# Substitutions in a minibinder against a DUF3368 protein

The target is a DUF3368 domain-containing protein from the Bacteroidota/Chlorobiota group.

Target sequence: MIVVSDTSVIGNLLMVDKLHLLNALFEKVIIPDKVADELSALETFGYNVDNIFQAEIISVRSVKNREKVESLLEELDPGESEAIVLALELDIPLLLIDEKTGRAKAEELGIEVTGLLGILLRAKAKGSIPALKPIVDSLISDAKFFINDKLYKSVLLKARED

Starting binder sequence: SIMEELIKLVERAIQFVRSLIEAVGSGSERADYIRFKLWIIYFGLKLLKRRLQNEDDPSAQESAVENALNQ

The predicted pose of the binder on its target:
Amino acid sequence: MIVVSDTSVIGNLLMVDKLHLLNALFEKVIIPDKVADELSALETFGYNVDNIFQAEIISVRSVKNREKVESLLEELDPGESEAIVLALELDIPLLLIDEKTGRAKAEELGIEVTGLLGILLRAKAKGSIPALKPIVDSLISDAKFFINDKLYKSVLLKARED
Amino acid sequence: SIMEELIKLVERAIQFVRSLIEAVGSGSERADYIRFKLWIIYFGLKLLKRRLQNEDDPSAQESAVENALNQ
Repeated sequence: MIVVSDTSVIGNLLMVDKLHLLNALFEKVIIPDKVADELSALETFGYNVDNIFQAEIISVRSVKNREKVESLLEELDPGESEAIVLALELDIPLLLIDEKTGRAKAEELGIEVTGLLGILLRAKAKGSIPALKPIVDSLISDAKFFINDKLYKSVLLKARED
Repeated sequence: SIMEELIKLVERAIQFVRSLIEAVGSGSERADYIRFKLWIIYFGLKLLKRRLQNEDDPSAQESAVENALNQ
């Protein structure tokens, strides 16, 4: 399966050293230029971003429809806007994105979305991780990933780790 | 609502800071230092936006998890 990704899913996986989960789930993860720029900037916080750009599974593609990108900038940041337009241009039906407004816009345009918690649930279902709880706990403590208590309990229940 | 207006203001701030990052350019220690500070602000604003959205409507995260499981 080939997917397009926004910054936050990849960035959070880098922060907890779990980028390799993408290899278990996807054949290719495509990111637009503005997402690549944002991920590169994580080096300023001490992360080794070479792991992203040296991974064969991750490739950068430039968005061609700049007019469509400009129309989305009213509501979304450049990374989110380019990711959505890139998914449309490449006829890729799945976008990795956690941000609420970006998810809603992608769905409005007929793009299916999943986020970080969905990735972890899929990885456990495929046997790529034995448990997602330690990873979610690391995301909260190390990557400042916000999850409300109800959702935290719900995702653990679905993973059979309650 | 007031919360919706605050989220929209933070969105505009995010876009403004990102445009500053691109306008500063590179090639000097001063420009690199300014870009470094702007990236810190940028990611801070994105984190703030996400927290405001989740406090405003926590059910959106629940729906996203359920949709992922139906894949």

All structures and binding effects described here are computed predictions, and none has been measured.

## 1. Ala64Asp

Ala64, in the binder's third helix, only grazes target Arg103. For the Ala64Asp mutant, the predicted strength of binding grows, and it becomes the running best. The aspartate forms a salt bridge with target Arg103, rests against Thr114 and hydrogen-bonds to the Gly115 backbone. These gains probably outweigh repulsion from the target's nearby Asp98.

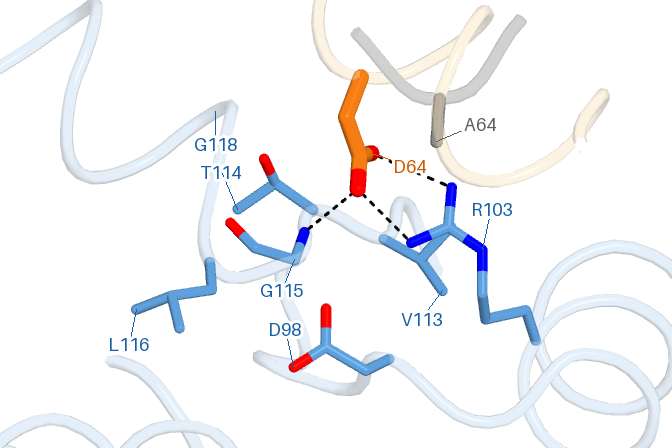
Ala64Asp, with the old side chain in gray, the new one in orange and target residues, including Asp98, Arg103, Thr114 and Gly115, in blue. In every panel, a dashed line is a polar contact in that particular model; the text follows the consensus of the predictions, so the two can differ.

## 2. Gln53Asn

Consider Gln53Asn, which shortens a second-helix residue that hydrogen-bonds to target Glu99 and lies against Lys100. It is predicted to hurt binding, so Gln53 stays. Asparagine still touches Lys100 but loses the hydrogen bond, probably because its amide cannot reach as far.

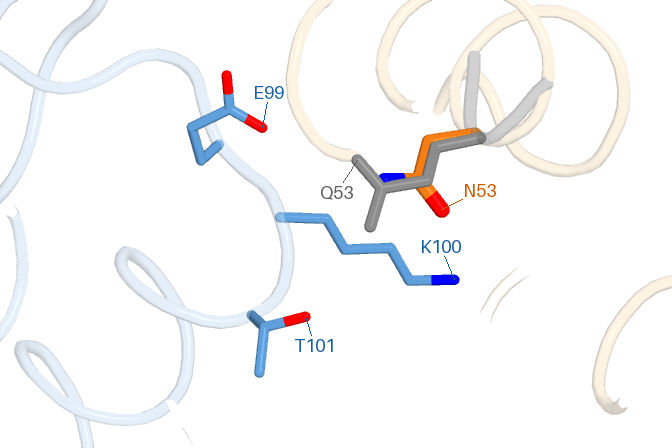
Gln53Asn beside target Glu99, Lys100 and Thr101.

## 3. Glu22Asp

Glu22, in the binder's first helix, forms a salt bridge with target Lys34 near the like-charged Asp37. Swapped into the running best, Glu22Asp does not appreciably alter predicted binding and is not kept. The shorter acid preserves the salt bridge, suggesting that either length will serve.

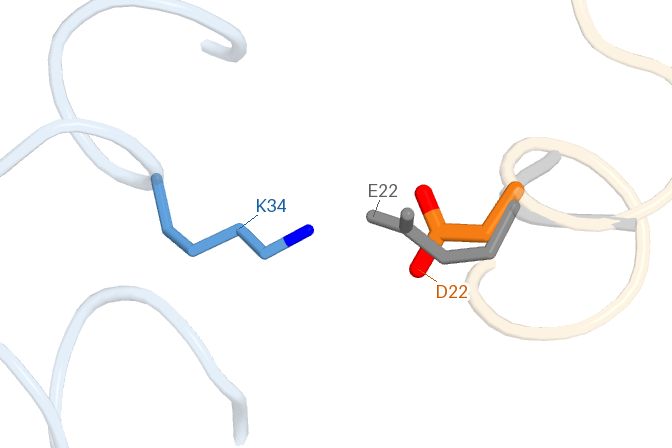
Glu22Asp beside target Lys34.

## 4. Glu22Met/Tyr42Trp

Binder Glu22 pairs with target Lys34, while binder Tyr42, in helix 2, lies against target Glu38 and hydrogen-bonds to it. For this double mutant, computed binding strength shrinks sharply, and both substitutions are dropped. Methionine finds no lasting contact, and tryptophan touches Glu38 without bonding to it. Either lost polar interaction could be responsible.

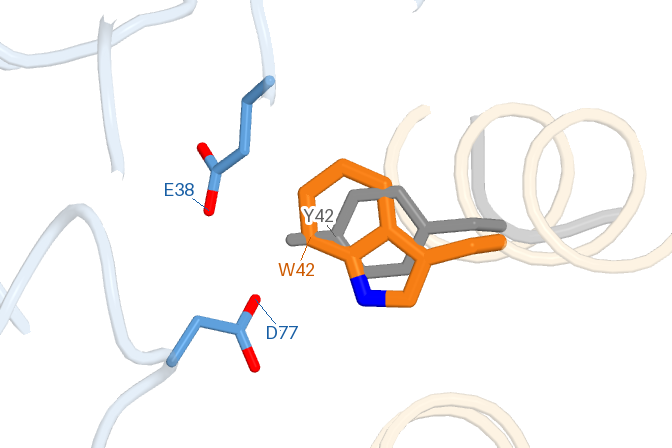
Tyr42Trp beside target Glu38 and Asp77.

## 5. Gln53Ile/Asp64Ala

Take Gln53Ile/Asp64Ala, which replaces binder residues paired with target Glu99 and Arg103, respectively. It is predicted to hurt binding severely, and the running best stands. Isoleucine touches target Lys100 but cannot hydrogen-bond to Glu99, while alanine gives up the salt bridge and the bond to target Gly115. Mutant 1 implies that restoring alanine accounts for some of the loss; isoleucine is not tested alone.

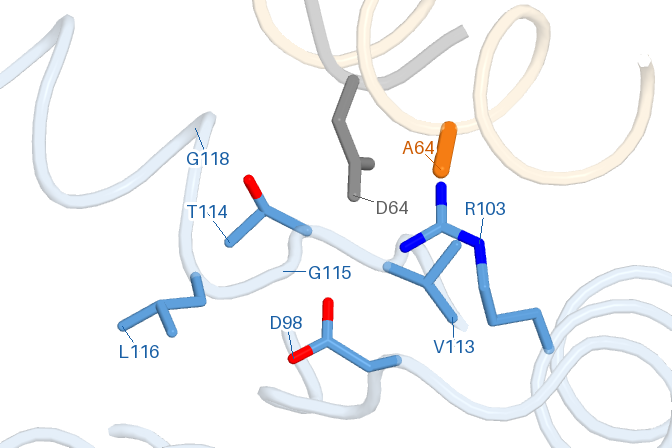
Asp64Ala among target Asp98, Arg103, Thr114 and Gly115.

## 6. Asn54Asp

Asn54 ends the binder's second helix and leans on target Phe146. Placed in the running best, Asn54Asp leaves modelled binding about the same and is not adopted. Aspartate has nearly the same shape and keeps that contact, with no apparent benefit from its charge.

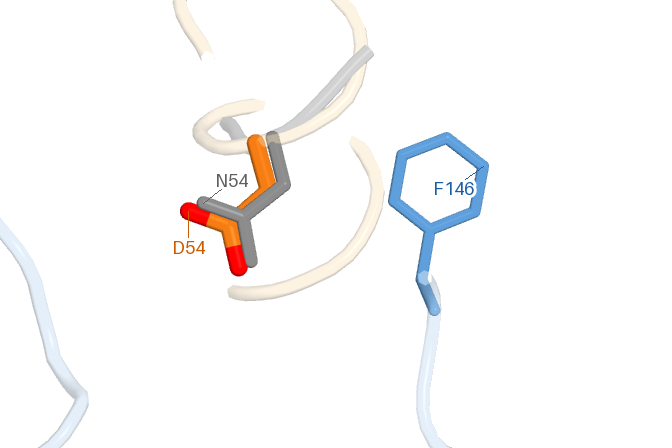
Asn54Asp beside target Phe146.

## 7. Arg50Phe

Arg50, in binder helix 2, makes only marginal contact with target Ser8, Asp98 and Glu99. For the Arg50Phe mutant, predicted binding grows stronger, making it the new running best. The ring settles against target Asp98, Phe145 and Phe146, and backbone hydrogen bonds appear from binder Gln53 and Asp57 to target Lys100, and from binder Glu55 to target Asn148. Despite the acids nearby, this site seems to reward aromatic packing more than a poorly paired positive charge.

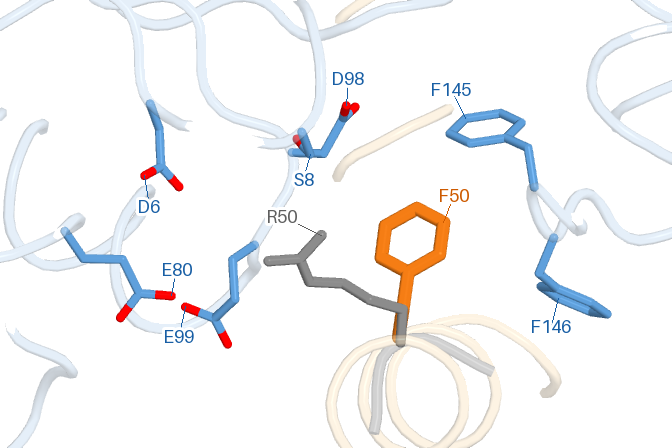
Arg50Phe among target Ser8, Asp98, Glu99, Phe145 and Phe146.

## 8. Arg18Tyr

Now consider Arg18Tyr, at a first-helix position that touches target Pro78 and holds a positive charge near Lys34. It makes essentially no difference to predicted binding, so Arg18 remains. Tyrosine keeps the proline contact and removes the like charge, suggesting that this repulsion costs little.

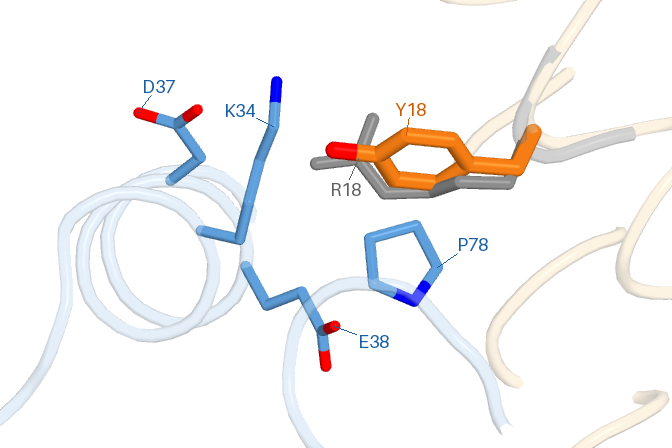
Arg18Tyr near target Lys34, Asp37, Glu38 and Pro78.

## 9. Ile40Tyr/Asp64Leu

Binder Ile40, in helix 2, rests on target Phe45, while binder Asp64 bonds to target Arg103 and Gly115. Swapped into the running best, Ile40Tyr/Asp64Leu impairs computed binding and is set aside. Tyrosine still meets Phe45, and leucine lies against target Asp98, Arg103, Val113 and Thr114. Nonpolar contact probably cannot replace the aspartate's polar bonds, although the tyrosine may also contribute to the loss.

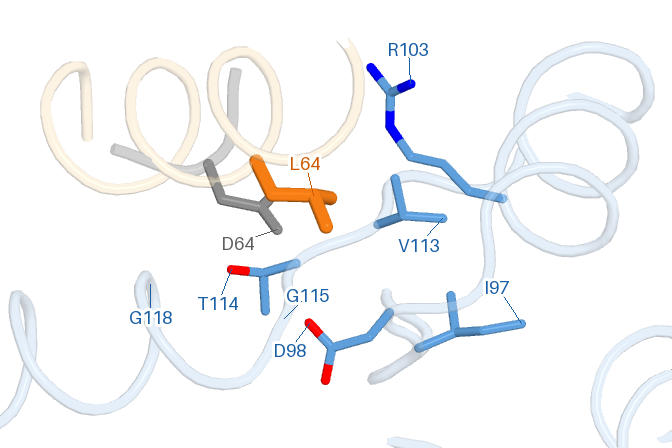
Asp64Leu among target Asp98, Arg103, Val113, Thr114 and Gly115.

## 10. Gln61Lys

Gln61, in binder helix 3, hydrogen-bonds to the backbone of target Phe146 and touches Leu151. For the Gln61Lys mutant, predicted binding strength falls steeply, so glutamine is retained. Lysine still touches Leu151 but bonds to the backbone of target Asp98 instead, and the backbone bonds gained in mutant 7 disappear. The glutamine's link to Phe146 may help position the neighboring binder loop.

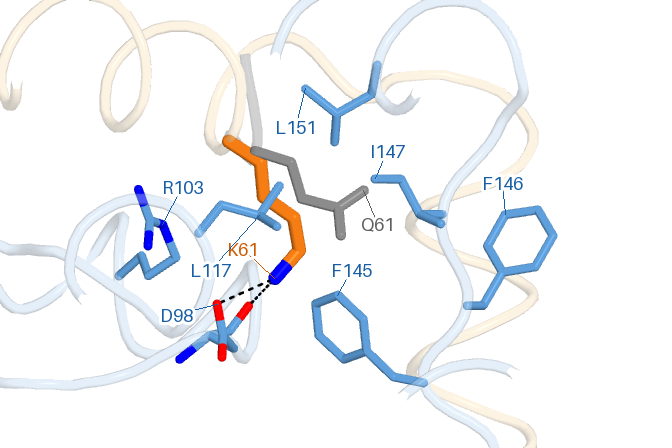
Gln61Lys among target Asp98, Arg103, Phe146 and Leu151.

## 11. Phe36Tyr/Pro58Leu

Turn to Phe36Tyr/Pro58Leu. Binder Phe36, in helix 2, touches target Thr44, and Pro58, in the following binder loop, touches target Asn148. The pair is predicted to hurt binding greatly and is discarded. Both contacts survive, and leucine also reaches target Leu151, but binder Leu47, Phe50 and Glu55 lose interactions with target Lys144, Asp98 and Asn148, respectively. Removing the rigid proline may loosen the loop, though neither substitution is isolated.

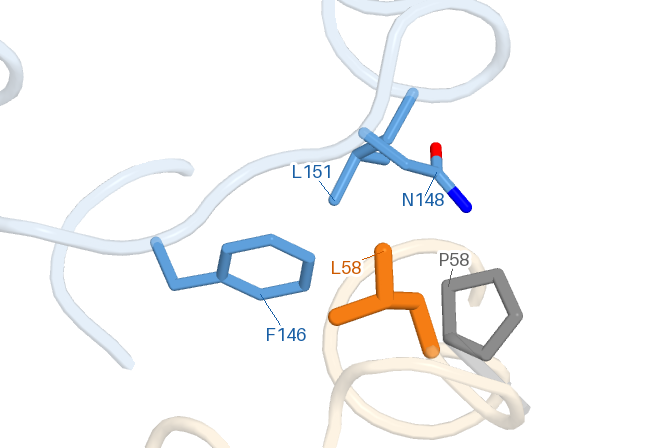
Pro58Leu beside target Phe146, Asn148 and Leu151.

## 12. Arg51Phe

Arg51, in binder helix 2, lies against target Phe146. Introduced into the running best, Arg51Phe leaves expected binding much as it was and is not carried forward. Phenylalanine makes the same contact, so the arginine apparently supplies enough packing surface already.

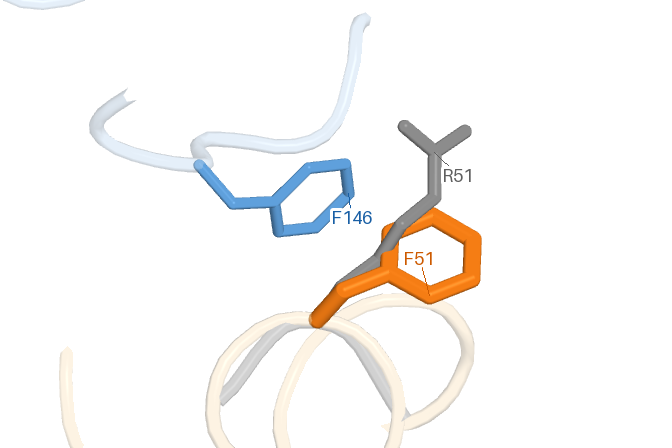
Arg51Phe beside target Phe146.

## 13. Ala60Tyr

Ala60, in binder helix 3, nestles against target Lys100 and Arg103, and its backbone hydrogen-bonds to the latter. For the Ala60Tyr mutant, modelled binding strength shrinks, and alanine stays. Tyrosine keeps these contacts and adds a bond to the backbone of target Asp98. However, the binder's backbone bonds to Lys100 vanish, as does the link from binder Gln61 to target Phe146, suggesting that the large ring displaces its neighbors.

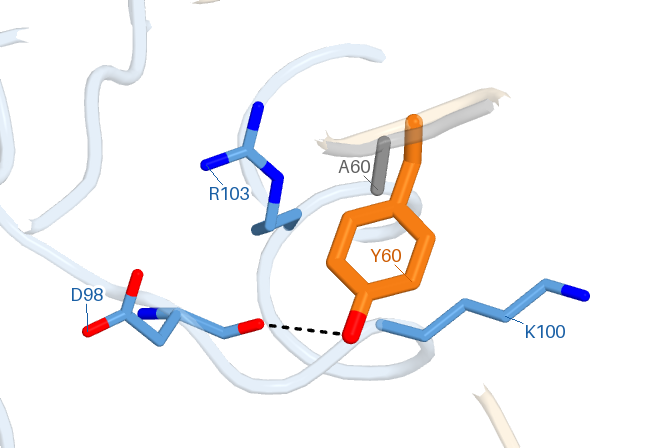
Ala60Tyr beside target Asp98, Lys100 and Arg103.

## 14. Asn54Leu

Consider Asn54Leu, which again replaces the binder asparagine resting on target Phe146. It is predicted to hurt binding and is not kept. Leucine touches both Phe146 and target Asn148, but binder Gln53 and Glu55 lose their backbone bonds to the target. Since aspartate is tolerated here, the end of this helix may prefer a compact polar residue.

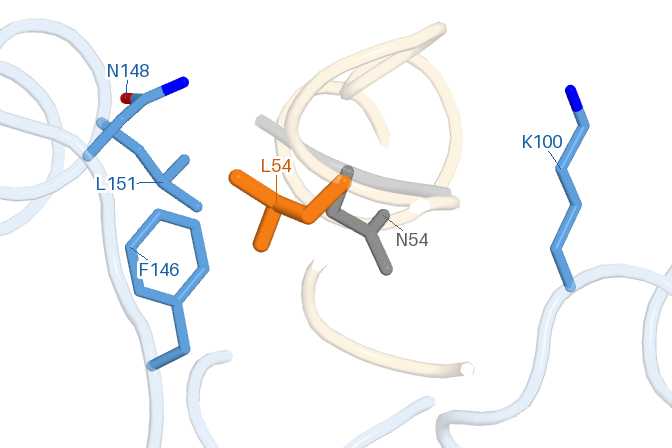
Asn54Leu near target Lys100, Phe146, Asn148 and Leu151.

## 15. Glu11Gln/Phe36Ser

Binder Glu11, in helix 1, sits near the similarly charged target Glu99, and binder Phe36 rests on target Thr44. Swapped into the running best, Glu11Gln/Phe36Ser boosts predicted binding, and both substitutions are carried forward. Glutamine only brushes target Glu75, Leu76 and Asp77, and serine scarcely reaches Thr44, so new contacts do not explain the gain. Relief of charge repulsion is plausible, but neither substitution can be credited alone.

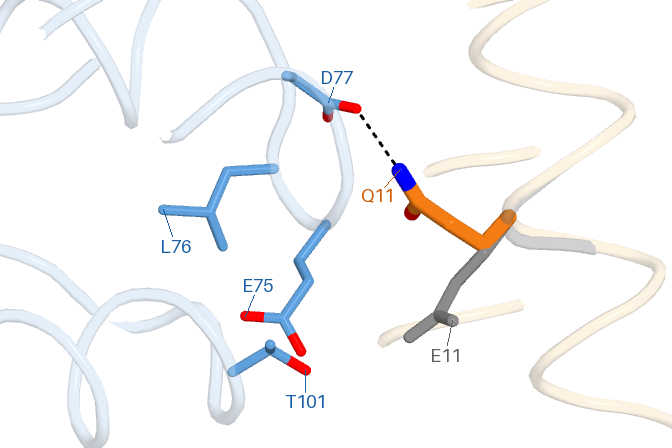
Glu11Gln near target Glu75, Leu76, Asp77 and Thr101.

## 16. Gln15Arg/Trp39Tyr

Take Gln15Arg/Trp39Tyr. Binder Gln15, in helix 1, hydrogen-bonds to the backbone of target Leu73, while binder Trp39, in helix 2, covers target Asp37, Glu38 and Ala41. The pair leaves predicted binding about unchanged and is not adopted. Arginine keeps the Leu73 bond and adds packing and a hydrogen bond at target Glu74, whereas tyrosine retains only Ala41. The gain and loss may cancel.

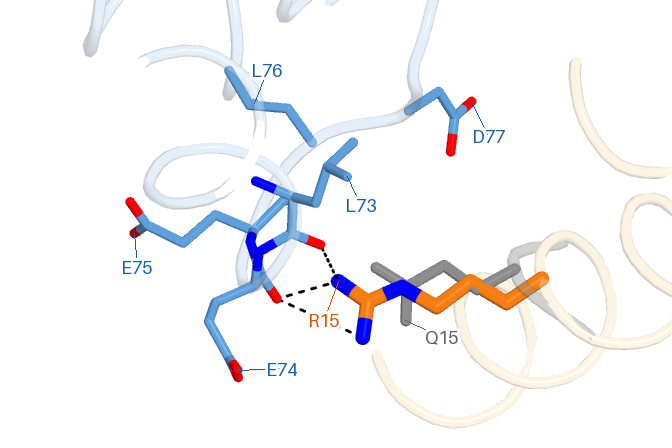
Gln15Arg beside target Leu73, Glu74, Glu75, Leu76 and Asp77.

## What the target wants from a binder

The best design overall is mutant 15. It carries Glu11Gln/Phe36Ser/Arg50Phe/Ala64Asp and is predicted to bind far better than the starting design, with a confidently modelled interface.

Final binder sequence: SIMEELIKLVQRAIQFVRSLIEAVGSGSERADYIRSKLWIIYFGLKLLKFRLQNEDDPSAQESDVENALNQ

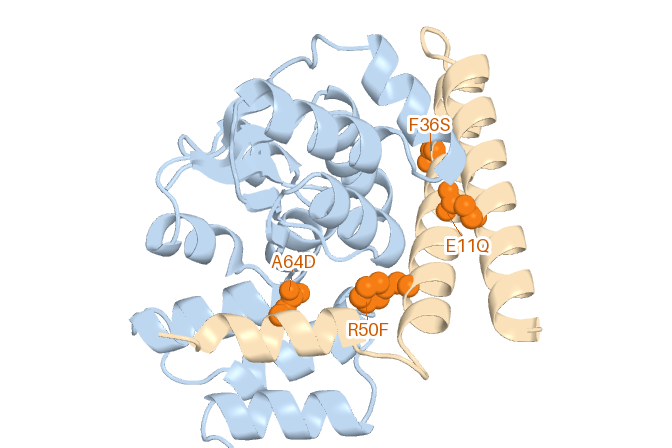
The final complex, with the target in pale blue, the binder in pale orange and side chains that differ from the start as orange spheres.

The predictions favor an interface carried mainly by binder helices 2 and 3. The clearest preferences are an aromatic ring at position 50 against target Phe145 and Phe146, an aspartate at 64 facing target Arg103, and glutamines at 53 and 61 that reach target Glu99 and the Phe146 backbone. Around these, binder Trp39, Ile40 and Phe43 cover the target helix bearing Ala41 and Phe45, binder Lys46 and Lys49 pair with target acids, and binder Val65, Ala68 and Leu69 offer nonpolar surface to target Leu121.

The predictions also favor a small residue at binder position 60 and a compact polar one at 54, while 18 and 51 tolerate aromatic replacements. Less certainly, because the evidence comes from double mutants, they favor an acid at 22, tyrosine at 42, proline at 58, and Gln11 together with Ser36. They disfavor giving up well-placed polar bonds or adding bulk around the loop between helices 2 and 3, where a new contact tends to come at the expense of existing hydrogen bonds.